# Designing a minibinder for ribosomal protein uS11

The target is small ribosomal subunit protein uS11: MSKKAKVRKNVVRGIVHVRATSNNTIVTITDMNGETVCWDSAGTMGFKGARKSTPFAATRAGESSGQKARKIGMSEVEVRIRGSGSGRESAVNGLVSTGLRVTAIEDHTPVPHNGCRPAKRRRV

The starting binder: PPPEDGLEVEVDEDGIVRVGVKIPAGMTDEEFERLVRRATRLLLRELRRQGVEVTEEEVERRLRRFLREKRRFRQEIEEESERLRQ

Predicted structure:
């Protein structure tokens, strides 16, 4: 009948943390409180060495982690991107392909100040 | 924590300034200009605190280019999502 057992609530919304470095791309999906729900990386997809930093490997990590999130009922995510690796955007494209709806993208990139260094300034 | 009003400027333990921007799909030009102005002030303050000699115009020009690229990517993701639903 309509017996509602004490089951864990579905995690409908979450946060996707994309960390793209020169060596790897890691996609971690958390609930809105920051508790990890699932994750994957270029390494867990079986890529090794230089191939871990490719856009293709990042796409696979995004797809895999996104599918895991879909299985627990997640439908909407905010994406937070860190790092300057080549997999930044590819991982997000992989997530979108799983059907997750991206509600916002936060980009936390180091601000380049073009090598301006206070210690070696010439007066001009 | 997510940036309030779509913008956060933070400094990590190594002194690296990071700009966190939250850009919704369909951001209006007026909203974008407000974001650029606010981000410019915050970033300029932090860069000068670290001894970087820059002008407001230089910071704004570079930040506007940076934010425009992020706005473009956000829109591309929205368009891709719509295409896949069809």
């Amino acid at each position: 009948m309509s017996k509602k057992a004490k089951v864990r609530k579905n995690v409908v919304r979450g946060i996707v943390h994309v960390r793209a470095t020169s060596n790897n791309t890691i996609v971690t999906i958390t609930d809105m409180n920051g508790e990890t729900v699932c994750w994957d990386s270029a390494g867990t997809m079986g890529f090794k060495g230089a191939r871990k930093s490719t856009p293709f490997a990042a796409t696979r990590a995004g797809e895999s982690s996104g599918q895991k999130a879909r299985k627990i009922g997640m439908s909407e995510v905010e994406v937070r991107i860190r790092g300057s690796g080549s997999g930044r955007e590819s991982a997000v494209n992989g997530l979108v392909s799983t059907g997750l709806r991206v509600t916002a993208i936060e980009d936390h990139t180091p601000v380049p100040h073009n090598g301006c260094r206070p210690a070696k300034r010439r007066r001009v | 924590p997510p940036p309030e009003d779509g913008l956060e400027v933070e400094v990590d333990e190594d002194g690296i300034v990071r700009v966190g921007v939250k850009i919704p799909a369909g951001m209006t030009d007026e909203e974008f200009e407000r974001l650029v102005r606010r981000a410019t002030r915050l970033l300029l303050r932090e860069l000068r605190r670290q001894g970087v000699e820059v002008t407001e115009e230089e910071v704004e020009r570079r930040l506007r280019r940076f934010l425009r690229e992020k706005r473009r990517f956000r829109q591309e993701i929205e368009e891709e999502s719509e295409r896949l639903r069809q």

All structures and binding effects here are computed, not measured.

## 1. Positions 22 and 74

Say we give the binder leucine in place of Lys22 and isoleucine in place of Arg74. Gain, loss or no real change? No real change is predicted, so the start remains the working design. Strand position 22 loses its salt bridge to target Glu78, and helix position 74 its hydrogen bonds to the target's Val102 and Thr103 backbone. Both new residues pack around target Ala104 and Ile105, perhaps compensating.

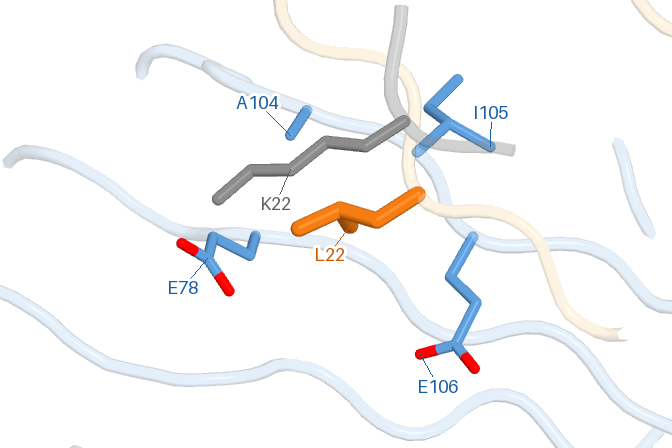
Leucine in place of Lys22 near Glu78 and Ala104, with the old side chain gray, the new orange and target residues blue. Only one of the repeated predictions is pictured each time, with dashes for its possible hydrogen bonds; a bond that most other predictions lack is treated as absent in the text.

## 2. Positions 17 and 84

Would lysine in place of Val17 and phenylalanine in place of Leu84 help or hinder? They hinder, by prediction, leaving no reliable pose. In the working design, strand residue Val17 pairs backbones with target Val111, and helix residue Leu84 rests against target Val96 and Ser97. Either change could be responsible.

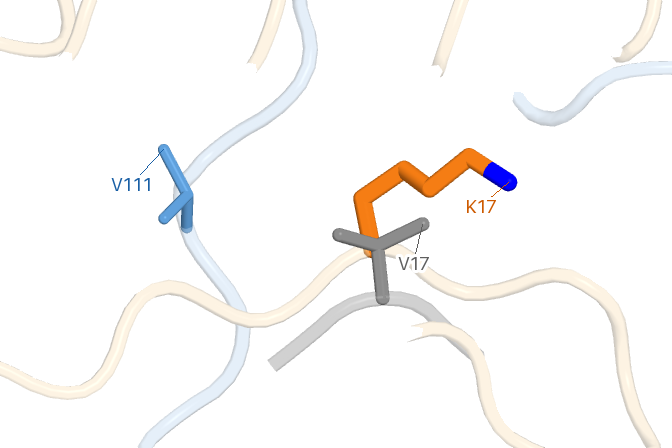
Lysine in place of Val17, with target Val111.

## 3. Positions 19 and 62

Do histidine in place of Val19 and aspartate in place of Arg62 improve binding? No, predicted binding falls, and the mutant's placement is uncertain. Strand residue Val19 lies against target Val111, a greasy neighbor that may suit histidine poorly. Aspartate also shortens and reverses the charge of a helix residue that reached target His113 and Asn114.

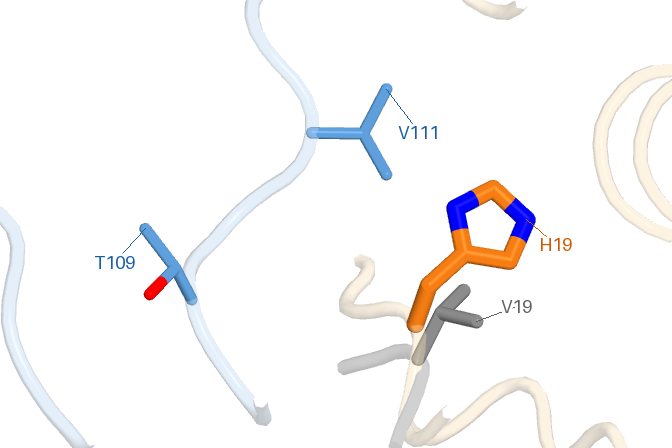
Histidine in place of Val19, with target Thr109 and Val111.

## 4. Positions 19 and 74

With leucine in place of Val19 and methionine in place of Arg74, is binding increased, decreased or unchanged? Increased, in the model, making this the working design. Leu19 trades packing on target Val111 for a backbone hydrogen bond with Thr109. Flexible, nonpolar Met74 settles against target Val102, Ala104 and Ile105, while binder Ala25 gains a backbone bond to Thr103. Longer strand pairing may explain the gain.

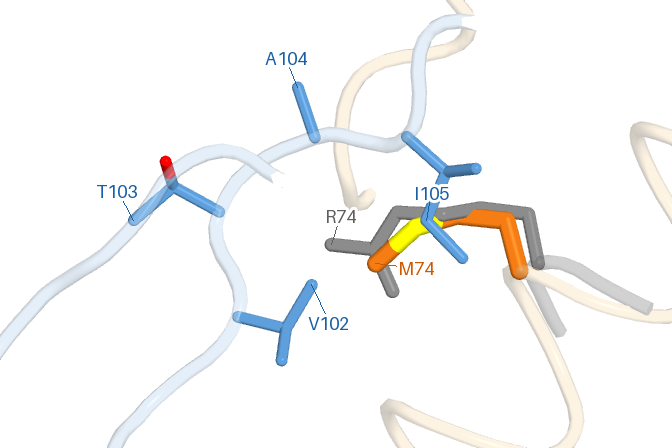
Methionine in place of Arg74, with target Val102 through Ile105.

## 5. Positions 19 and 21

True or false: valine in place of Leu19 and alanine in place of Val21 weaken binding. False; predicted binding is about the same, and the working design stays. Both strand positions lose backbone bonds, to target Thr109 and Asp107 respectively. Binder Arg18 gains one to the target's His108 backbone, possibly offsetting them.

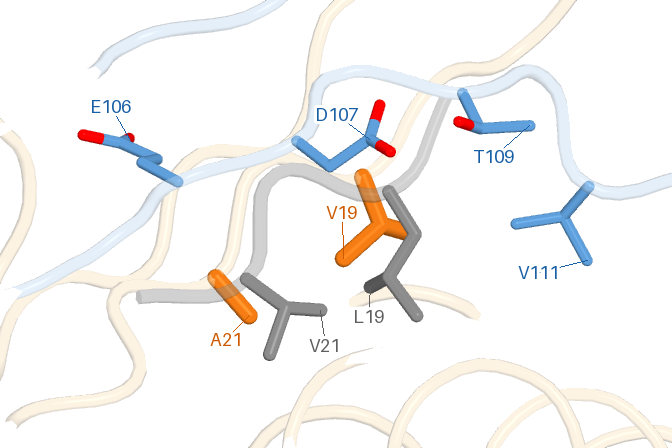
Valine in place of Leu19 and alanine in place of Val21, near target Asp107 and Thr109.

## 6. Positions 21 and 22

Do lysine in place of Val21 and arginine in place of Lys22 compromise binding? No, a large improvement is predicted, and both carry forward. Lys21 keeps the backbone bond to target Asp107, adding a salt bridge to it and a hydrogen bond to Thr109. Arg22 preserves the bridge to target Glu78. The new contacts point toward Lys21, though the changes come together.

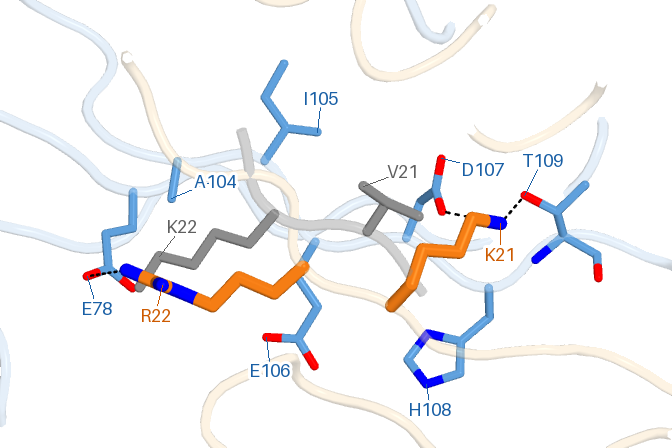
Lysine in place of Val21 and arginine in place of Lys22, near target Glu78, Asp107 and Thr109.

## 7. Positions 70 and 74

Suppose we put arginine in place of Lys70 and tryptophan in place of Met74. Gain or loss? A large predicted loss, with no dependable pose. Helix residue Lys70 bridges to target Asp107 but lies near positive Arg88. Arginine may fit that spot badly, or tryptophan may crowd the target strand at Ala104 and Ile105.

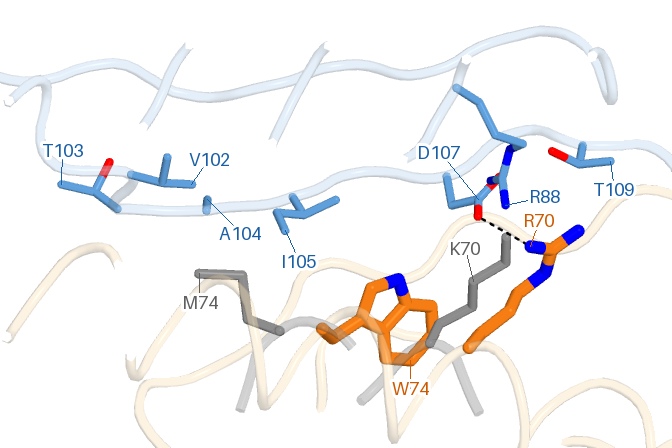
Arginine in place of Lys70 and tryptophan in place of Met74, near target Arg88, Ile105 and Asp107.

## 8. Positions 25 and 66

What is your verdict on valine in place of Ala25 and arginine in place of Phe66? A predicted help, and both join the working design. Loop position 25 still bonds to and touches target Thr103, and helix position 66 still meets target Pro112. The notable addition lies elsewhere, a salt bridge from binder Glu78 to target Arg101, perhaps reflecting a subtle shift in fit.

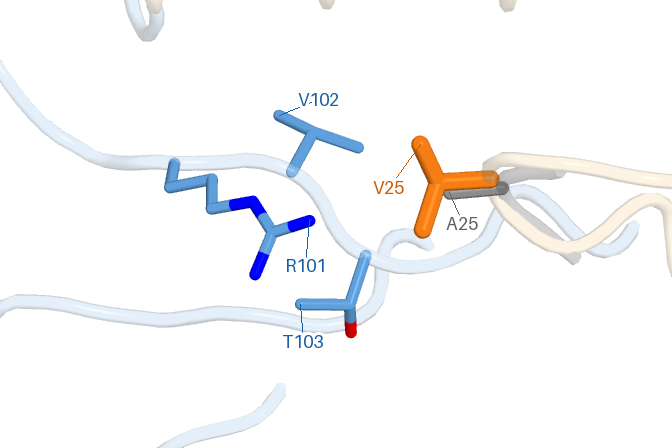
Valine in place of Ala25, with target Arg101 through Thr103.

## 9. Positions 21 and 53

Does the binder do better with leucine in place of Lys21 and serine in place of Glu53? No, it is predicted to bind far worse. Leucine retains the backbone bond to target Asp107 but cannot supply lysine's salt bridge or its hydrogen bond to Thr109. Loop position 53 only grazes the target either way, so losing lysine is the likelier cause.

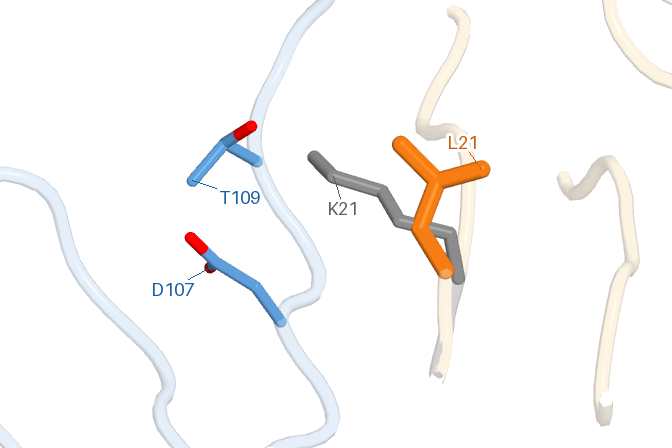
Leucine in place of Lys21, with target Asp107 and Thr109.

## 10. Positions 73 and 77

How would you classify binding with leucine in place of Phe73 and valine in place of Ile77? Sharply decreased, by prediction. Both smaller helix residues lose target Val92, and position 73 also loses Asn93. They probably leave this largely nonpolar patch underfilled.

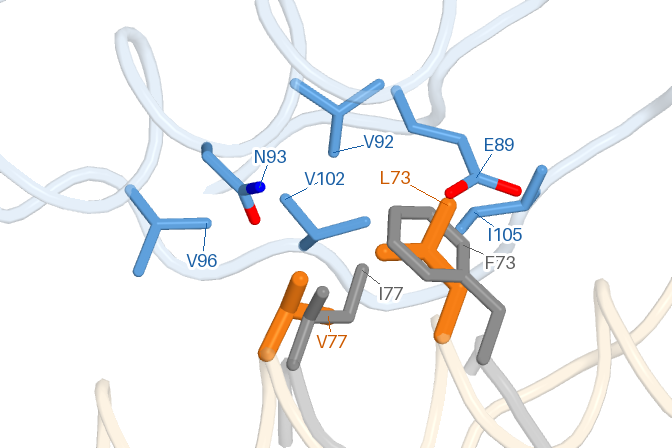
Leucine in place of Phe73 and valine in place of Ile77, near target Val92, Asn93 and Val96.

## 11. Positions 17 and 19

True or false: isoleucine in place of Val17 and serine in place of Leu19 weaken binding. True, and the predicted drop is large. Backbone bonds to target Val111 and Thr109 vanish, as do the polar side-chain contacts of binder Lys21. Serine favors strands less than leucine does and may loosen the pairing.

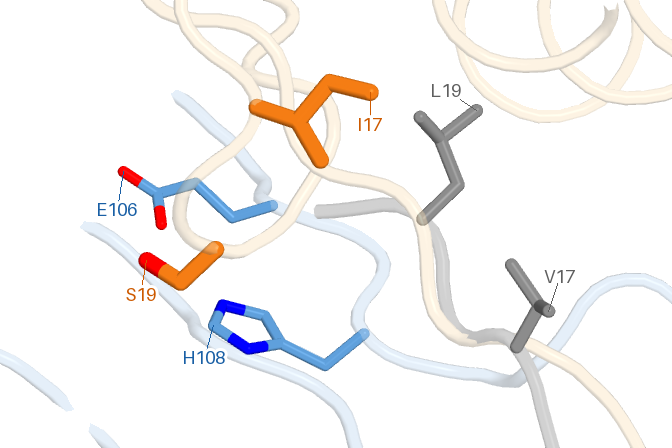
Isoleucine in place of Val17 and serine in place of Leu19, with the old binder overlaid on the new pose near target Glu106 and His108.

## 12. Positions 78 and 85

Do alanine in place of binder Glu78 and lysine in place of Arg85 compromise binding? Yes, the model expects weaker binding. On the helix, alanine gives up the salt bridge to target Arg101, while Lys85 still holds a positive charge near it. The attraction apparently goes while the repulsion stays.

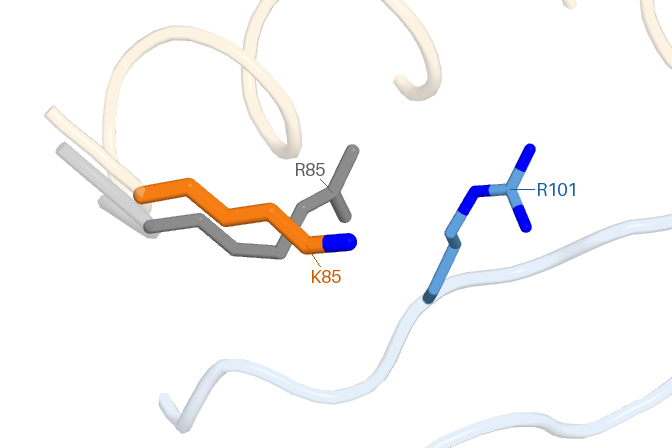
Lysine in place of Arg85, with target Arg101.

## 13. Positions 25 and 78

Say we try alanine in place of Val25 and histidine in place of binder Glu78. Gain or loss? A large loss is predicted. Ala25 keeps the contacts with target Thr103. His78 touches target Arg101 and bonds to Val102's backbone, but the salt bridge disappears, and binder Phe73 loses target Val92. Those losses seem to outweigh the new contacts.

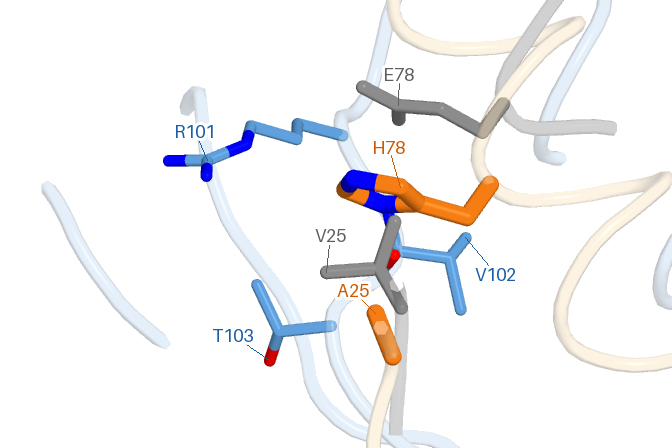
Alanine in place of Val25 and histidine in place of Glu78, with target Arg101 through Thr103.

## 14. Positions 23 and 43

Are methionine in place of Ile23 and tryptophan in place of Leu43 a help or a hindrance? A severe predicted hindrance, with no trustworthy pose. Strand residue Ile23 pairs backbones with target Ile105, and Leu43, on the first helix, touches target Val111. Losing a strand-favoring residue or adding a bulky ring could disturb the fit.

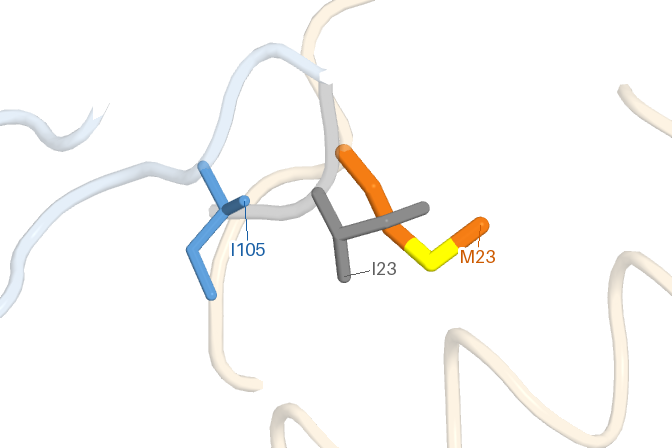
Methionine in place of Ile23, with target Ile105.

## 15. Positions 20 and 66

Do alanine in place of Gly20 and histidine in place of Arg66 strengthen binding? No, predicted binding declines. Strand residue Ala20 gains packing on target His108, and position 66 moves from target Pro112 to Thr109. These contacts do not clearly explain the decline.

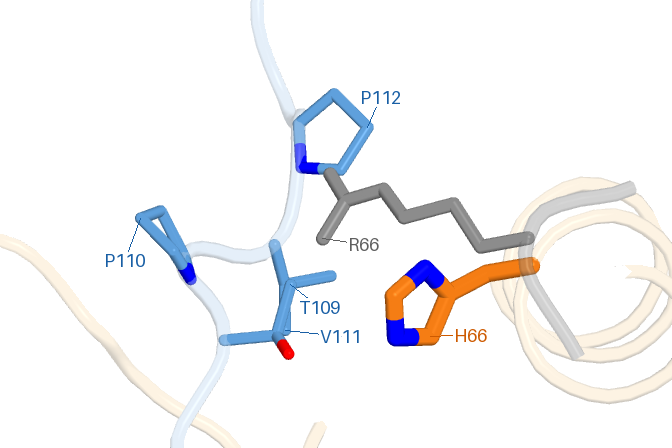
Histidine in place of Arg66, with target Thr109 through Pro112.

## 16. Positions 18 and 43

With asparagine in place of Arg18 and phenylalanine in place of Leu43, does binding rise, fall or hold? It falls steeply in the prediction. The shorter strand residue Asn18 keeps target Pro110 but loses Thr109. Phe43 still touches target Val111, though its ring may be too bulky, as tryptophan's may have been.

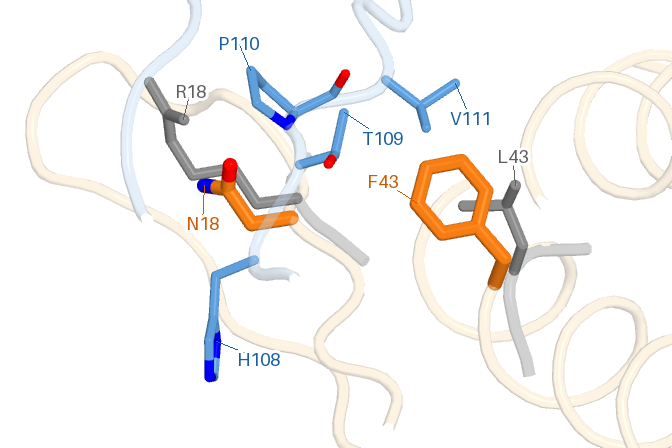
Asparagine in place of Arg18 and phenylalanine in place of Leu43, with target His108 through Val111.

## 17. Positions 19 and 21

True or false: isoleucine in place of Leu19 and arginine in place of Lys21 weaken binding. True; predicted binding is much poorer. Ile19 keeps the backbone bond to target Thr109 and adds packing on Val111. Arg21 hydrogen-bonds to target Asp107 and Thr109 but lacks the salt bridge, suggesting that positive charge alone is insufficient.

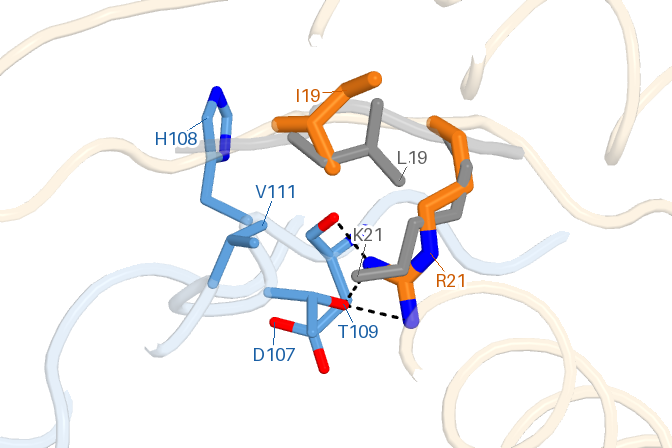
Isoleucine in place of Leu19 and arginine in place of Lys21, near target Asp107, Thr109 and Val111.

## What the target wants

The best design is mutant 8, predicted to bind far better than the start: PPPEDGLEVEVDEDGIVRLGKRIPVGMTDEEFERLVRRATRLLLRELRRQGVEVTEEEVERRLRRRLREKRRFMQEIEEESERLRQ

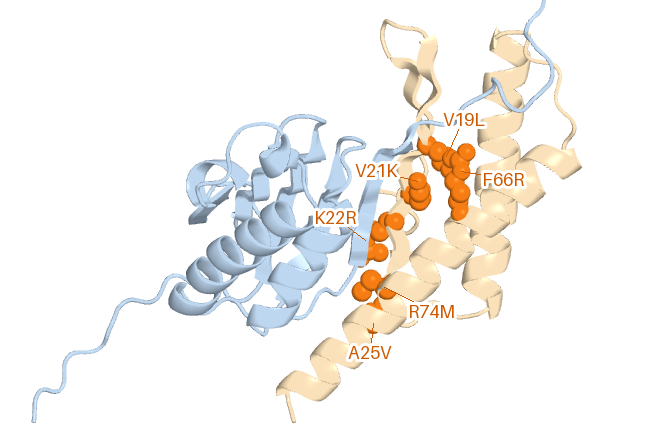
The final complex, with the target pale blue, the binder pale orange and changed side chains as orange spheres.

The predictions favor a binder strand and loop whose positions 17, 19, 21, 23 and 25 pair backbones with target Val111, Thr109, Asp107, Ile105 and Thr103. Alongside, nonpolar helix residues Phe73, Met74, Ile77 and Leu84 cover the target patch formed by Val92, Val96, Val102 and Ile105. Charges should complement the target: binder Lys21 and Lys70 against Asp107, binder Arg22 against target Glu78, and binder Glu78 against target Arg101.

With changes always paired, individual roles remain inferences. Still, the predictions argue against replacing binder Lys21 or Glu78, shrinking Phe73 and Ile77, making position 19 polar, or placing large rings at 43 or 74.